Mutating a minibinder against a HicB-like antitoxin protein

Our target is a HicB-like antitoxin domain-containing protein from the Terrabacteria group.

Target sequence: MEIKRLTAAITQEGKWYVARCLEVEVTSQGHSIEEAISNLKEALELYFEDEEHPRINASPIIAPVEVNMAI

Starting minibinder: SFAINVMLVFDENGIAESENTYQLAGHTILIIGYATREVLELSIDIDGVVYDLEFDLRKLSLEVMLEYKGKYLRVRVVETEDGDVKVIIKYN

The two are predicted to dock like this:
Amino acid sequence: MEIKRLTAAITQEGKWYVARCLEVEVTSQGHSIEEAISNLKEALELYFEDEEHPRINASPIIAPVEVNMAI
Amino acid sequence: SFAINVMLVFDENGIAESENTYQLAGHTILIIGYATREVLELSIDIDGVVYDLEFDLRKLSLEVMLEYKGKYLRVRVVETEDGDVKVIIKYN
Repeated sequence: MEIKRLTAAITQEGKWYVARCLEVEVTSQGHSIEEAISNLKEALELYFEDEEHPRINASPIIAPVEVNMAI
Repeated sequence: SFAINVMLVFDENGIAESENTYQLAGHTILIIGYATREVLELSIDIDGVVYDLEFDLRKLSLEVMLEYKGKYLRVRVVETEDGDVKVIIKYN
């Protein structure tokens, strides 16, 4: 067994934090960022447990973009 | 394949409700949960096929395996340390 480093995209939806893995089709939620990540880890470990040859997308590059906007 | 970890959180009246829709791995999934401290009622709609489930929350082992299109939908219900409910669903 070895450690795999995957990427979570986290959004706030009302009082919930929703975590979506970017490399595989796994999602979770929690009342804090830490809880959402912990729940995502639990779901990811189950996902890979039953998956013989999982298709894992390449990890994304995350970059900020600054724009001028009329508000 | 996909996996979902959804929470149901009890309000001050001891009722937890959730409704969540997902688009994962080419599937449309609707999960509706209603819980008291004793019973979870769970509806899983995957691509229009509906599974209605009931879990006795006072039992220690809460897992069901369902068959969908030749693969298995594993549904596991877990109590959190705070006394809320998690529903973990894995589709192979």

Every structure and every effect on binding here is computed, so take each as a presumably sensible guess and none as a measurement.

We begin with the starting binder as the parent sequence and make the mutation N5H. Computed binding goes down sharply. In the parent, N5 sits on the binder's first strand, pairs its backbone with target T27 and Q29, and hydrogen bonds to N39 and E42 on a target helix. With histidine, the binder cannot be placed reliably. Perhaps a ring fits poorly between the target's strand and helix.

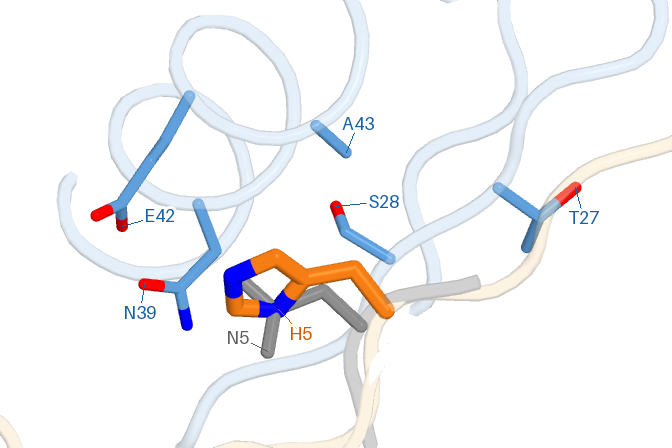
N5H near target T27, S28, N39 and E42, with the old side chain in gray, the new one in orange and target residues in blue. Only one of the repeated predictions is pictured each time, with dashes for its possible hydrogen bonds; a bond that most other predictions lack is treated as absent in the text.

The next design, A3W/N5T, comes out far behind the parent sequence in the prediction. Binder A3, on the same strand, makes backbone hydrogen bonds to target E25 and T27 and rests against V26 and Y47. Tryptophan may be too bulky there, and threonine may miss asparagine's partners. But the new complex is uncertain, and we cannot divide the blame.

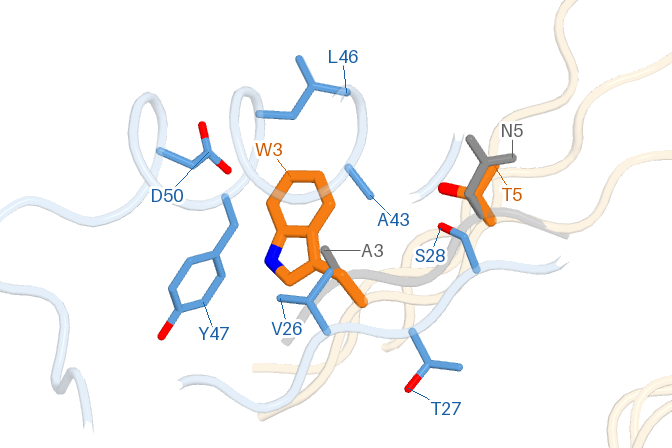
A3W/N5T beside target V26, T27, S28 and Y47.

With N5E/K86Y, we again expect a much weaker binder. K86, on the binder's eighth strand, hydrogen bonds to target N39 and forms a salt bridge with E42. The mutations remove a positive charge and add a negative one beside that glutamate. Repulsion is a plausible explanation, though there is no trustworthy structure to check it against.

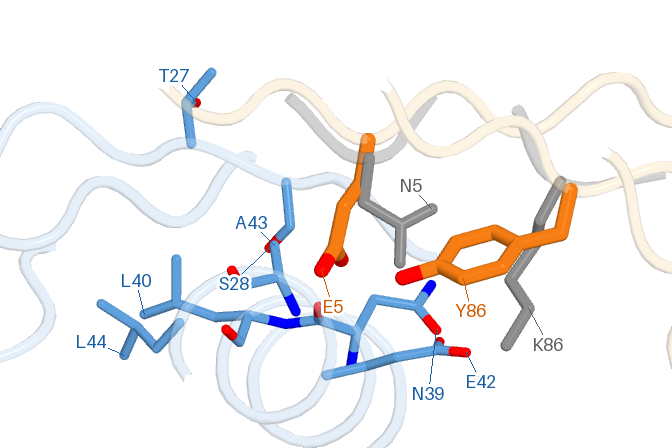
N5E/K86Y laid onto the earlier design's pose, near target S28, N39 and E42.

R74H, on the binder's seventh strand, is predicted to be harmless but no improvement, so the parent sequence stays. Arginine forms salt bridges with target E49 and D50, whereas histidine makes no lasting contact. Meanwhile, binder K90 gains a hydrogen bond to the backbone of target L46. Either the lost bridges contribute little, as is common for charges exposed to water, or the new bond compensates.

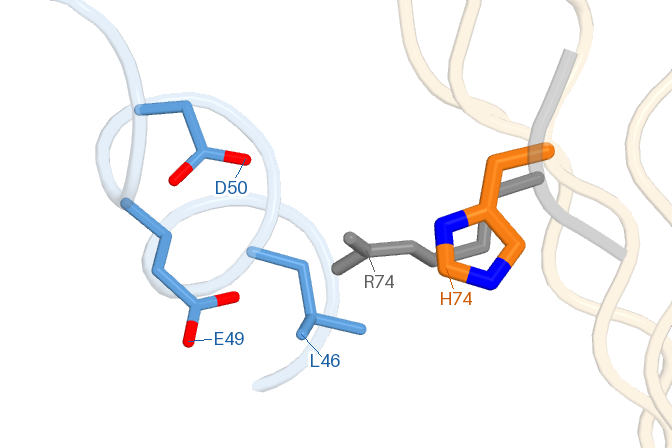
R74H with target L46, E49 and D50.

Now take N92E, at the binder's C terminus. Computed binding goes down. The asparagine only grazes target D50, and with glutamate the binder's placement becomes doubtful. There is little contact to lose here, so the likelier cost is an added negative charge next to an acidic target loop.

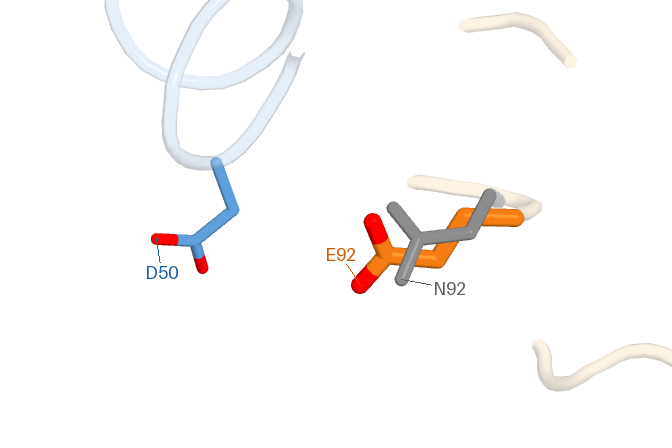
N92E next to target D50.

V78F, on the seventh strand, is expected to give a much stronger binder. Valine has no consistent contact with the target, but phenylalanine reaches L46 on the target's helix. Binder R76 also settles against L46, and binder K90 gains a hydrogen bond to the L46 backbone and a salt bridge with target E49, while binder N5 loses its bond to target E42. Covering an exposed leucine with a larger nonpolar side chain probably drives the gain. This design becomes the parent sequence.

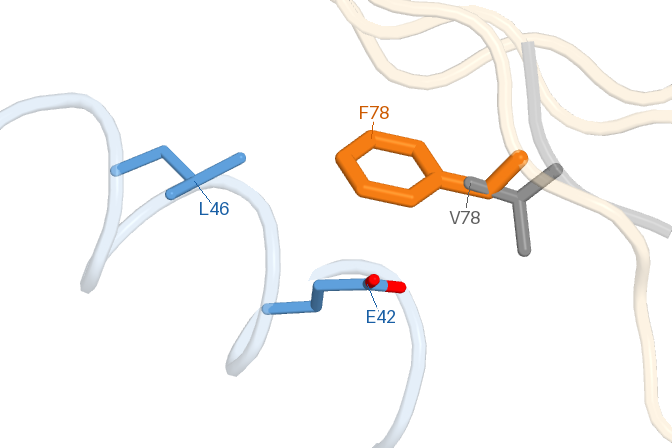
V78F with target E42 and L46.

A3G leaves computed binding about level with the new parent, and is not kept. Glycine preserves the backbone hydrogen bonds to target E25 and T27 but gives up alanine's contacts with V26 and Y47. Binder I4 also slips off target T27, and binder K86 loses its bond to target N39. The backbone pairing at position 3 seems to matter more than the methyl group.

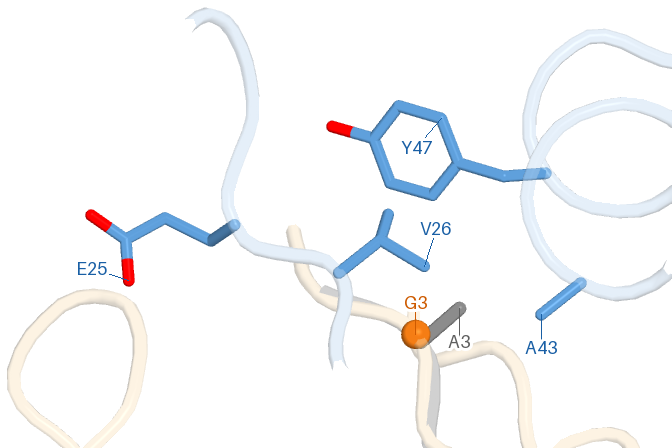
A3G among target E25, V26, A43 and Y47.

The mutation K86H is predicted to be very harmful. Lysine offers a hydrogen bond to target N39 and a salt bridge to E42, while the shorter, mostly uncharged histidine manages only a hydrogen bond to E42. Other contacts shift too: binder V9 leaves target W16, and new hydrogen bonds, such as binder N20 to target Q29, evidently fail to compensate. This suggests that a long, positive side chain is valuable here.

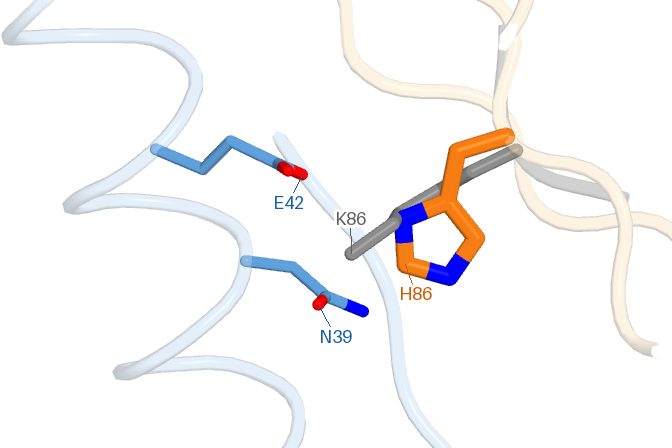
K86H facing target N39 and E42.

Further along the eighth strand, I88W/K90M sends computed binding far down. In the parent, binder I88 lies against target E42 and L46. Binder K90 hydrogen bonds to the backbone of target L46 and Y47 and pairs with the charge of E49. Methionine cannot replace those polar interactions, and tryptophan may crowd the helix. Either could be responsible, and the prediction settles on no convincing arrangement.

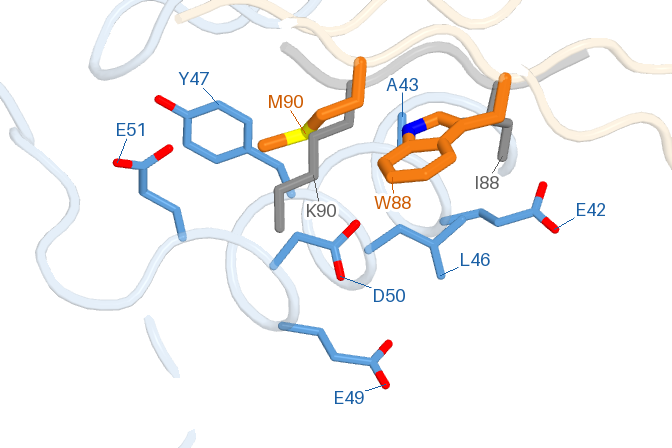
I88W/K90M with target E42, L46, Y47 and E49.

Back on the first strand, I4Y falls far behind in the prediction. Binder I4 leans on target T27, and with tyrosine we no longer get a dependable complex. Because positions 3 and 5 both pair their backbones with T27, a bulky ring between them might disturb the meeting of the two strands.

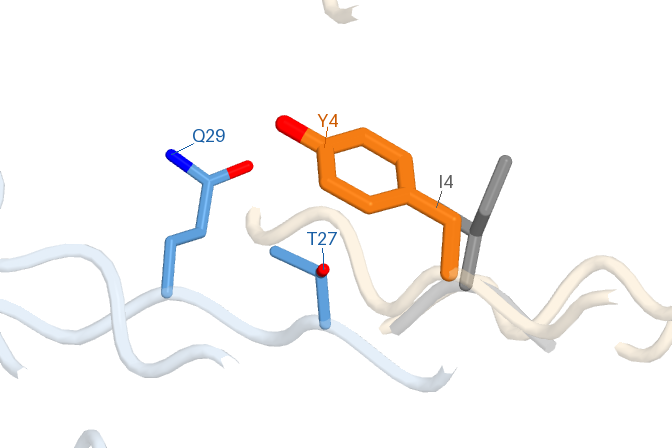
I4Y near target T27 and Q29.

The design N5L/R74K comes out ahead in the prediction and becomes the parent sequence. Leucine keeps the backbone pairing with target T27 and the contacts with S28 and N39, trading a hydrogen bond to N39 for contact with A43. Binder M7 gains a backbone hydrogen bond to target Q29. K74 does not hold arginine's salt bridges in this structure, and binder K90 loses its bridge to target E49. A nonpolar fit at position 5 is an attractive explanation, but neither mutation is tested alone, so the credit belongs to the pair.

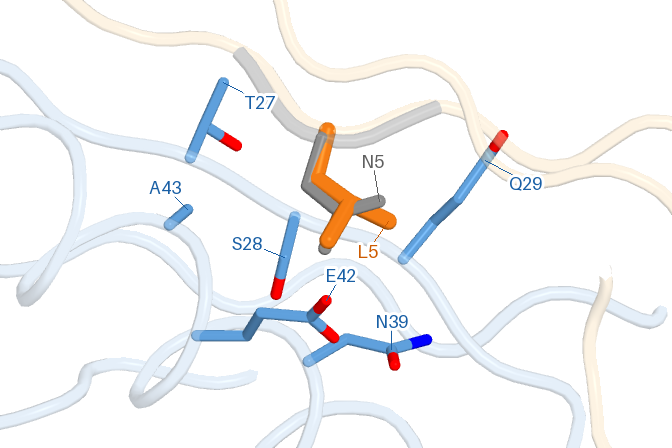
N5L among target T27, S28, N39 and A43.

Next comes R76A/I88L, and computed binding drops steeply. Binder R76, on the seventh strand, lies across target L46 and forms a salt bridge with E49, and alanine does neither. Leucine at 88 still touches target L46 but no longer E42. Both mutations thin out the contact with the target's helix, which may explain the result, although we cannot tell which costs more.

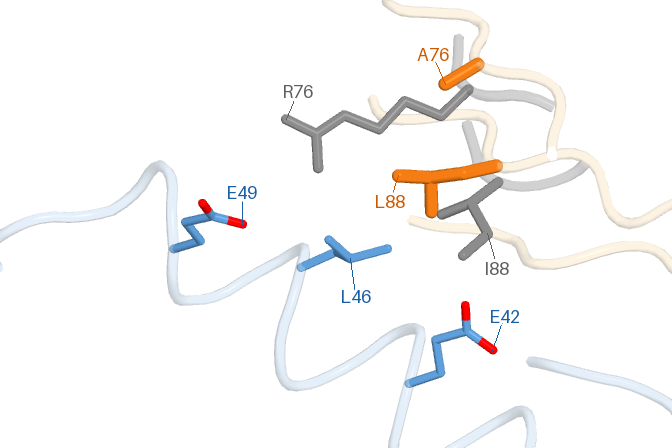
R76A/I88L with target E42, L46 and E49.

G70S, in a binder loop, is predicted to be helpful, and we carry it forward into the parent sequence. Neither glycine nor serine makes a persistent contact with the target. Elsewhere, binder I88 gains target A43 and binder K90 forms a salt bridge with target E51, while binder L5 and V9 lose touch with target A43 and H31, respectively. Serine might stiffen the loop, but the contacts do not really explain the gain.

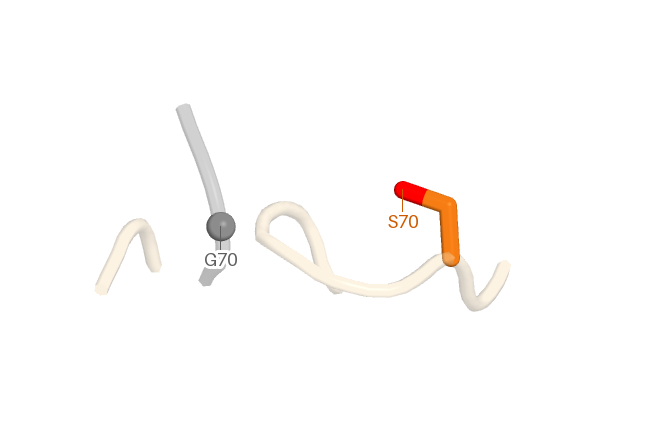
G70S with the old binder laid onto the new pose and no target residue close enough to draw.

Returning to position 5, L5H is expected to make a weaker binder. Histidine retains leucine's contacts with target T27, S28 and N39, and even adds hydrogen bonds to N39 and the Q29 backbone. However, binder K86 loses its own bond to N39, and binder M7 comes away from target E35. The ring seems to gain its contacts at its neighbors' expense.

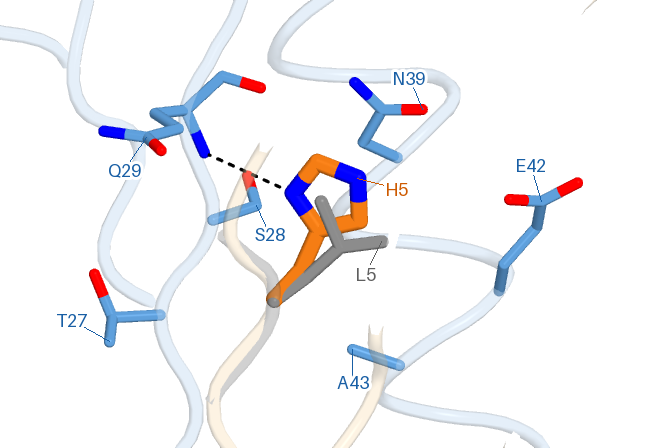
L5H with target T27, S28, Q29 and N39.

With L5F, computed binding also goes down. Phenylalanine touches the same target residues as leucine, yet binder K86 again loses target N39, and binder V9 loses target W16. Since both a polar and a nonpolar ring fall short of leucine, shape is probably more of a problem than polarity.

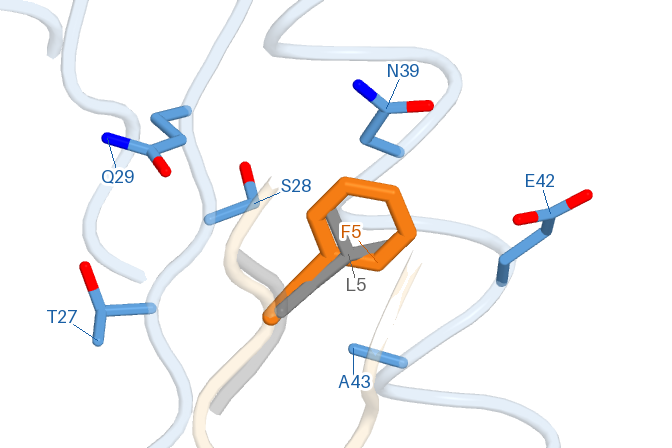
L5F with target T27, S28, N39 and A43.

F2L, near the start of the first strand, makes essentially no difference in the prediction, and the parent sequence stands. Phenylalanine rests on target E25, while leucine only brushes E25 and Y47. Binder L24 picks up contact with E25, which may offset the small loss.

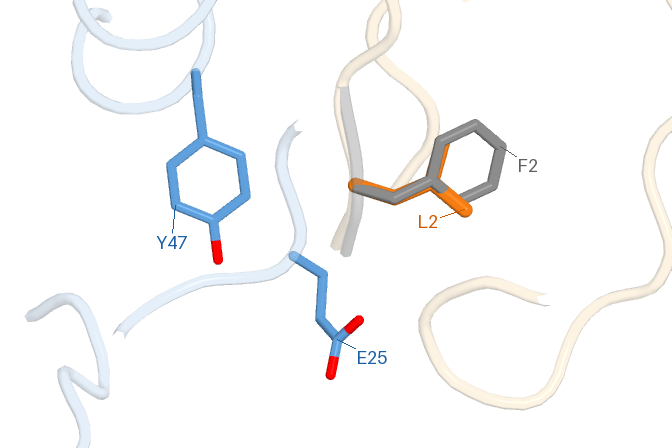
F2L beside target E25 and Y47.

At the other end of that strand, M7S is predicted to be harmful. Methionine spans target W16, Q29 and E35. Serine keeps the contacts with W16 and Q29, including the backbone hydrogen bond, but does not reach E35. The longer, nonpolar side chain presumably covers this surface more fully.

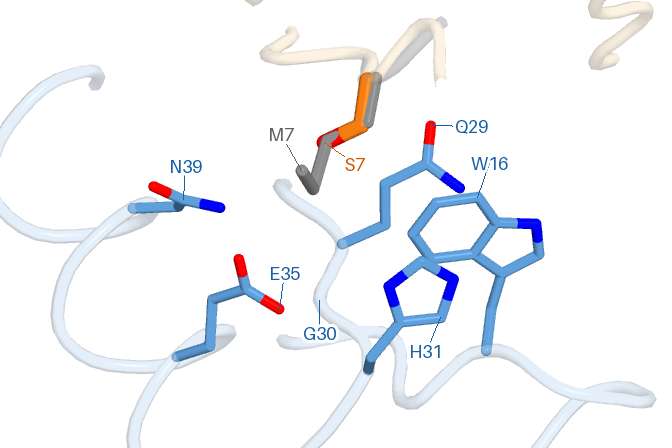
M7S near target W16, Q29, H31 and E35.

The mutation I4H comes out behind the parent sequence in the prediction. Histidine exchanges isoleucine's packing against target T27 for a hydrogen bond, and binder Y22 loses its contact with T27 as well. Together with I4Y, this suggests that a branched aliphatic residue, well suited to a strand, serves better here than a ring.

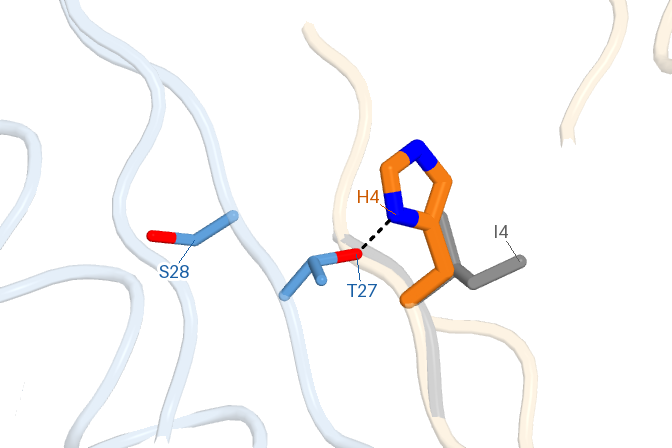
I4H beside target T27 and S28.

The best design overall therefore carries N5L/G70S/R74K/V78F. It is expected to be a much stronger binder than the starting sequence, and its interface is predicted with confidence.

Final sequence: SFAILVMLVFDENGIAESENTYQLAGHTILIIGYATREVLELSIDIDGVVYDLEFDLRKLSLEVMLEYKSKYLKVRVFETEDGDVKVIIKYN

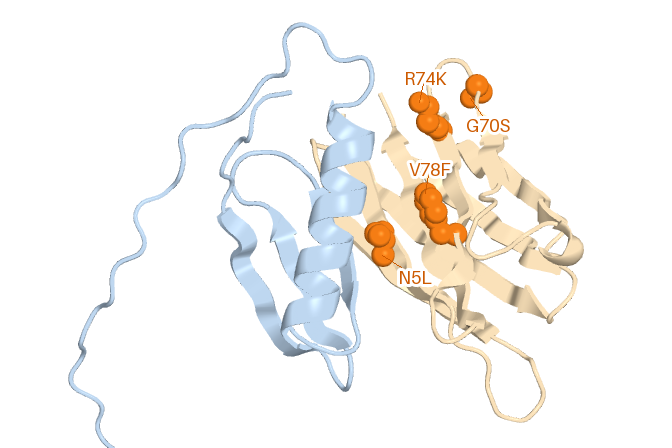
The whole final complex, with the target in pale blue, the binder in pale orange and the side chains that differ from the start as orange spheres.

So what does this target want? The predictions favor a binder strand that pairs its backbone with the target around E25 and T27 and continues past Q29. Along that strand, they favor alanine or glycine at binder position 3, isoleucine at 4, leucine at 5, and a long nonpolar residue such as methionine at 7. Position 2 accepts phenylalanine or leucine.

They also favor covering target L46 with nonpolar side chains, here binder F78 and I88, and surrounding that patch with long, positive ones. Binder K86 meets target E42, R76 meets E49, and K90 meets E51. Binder position 74 seems more forgiving, although its lysine does bridge to target E49 and D50 in the final structure. Serine is preferred to glycine at binder position 70, for reasons that remain unclear.

Finally, the predictions argue against rings at binder positions 4 and 5, a short polar residue at 7, giving up the lysine at 86, and adding negative charge near the target's acidic residues. Tryptophan at 3 or 88 and the loss of charge at 76 or 90 also look risky, though that evidence comes only from paired mutations.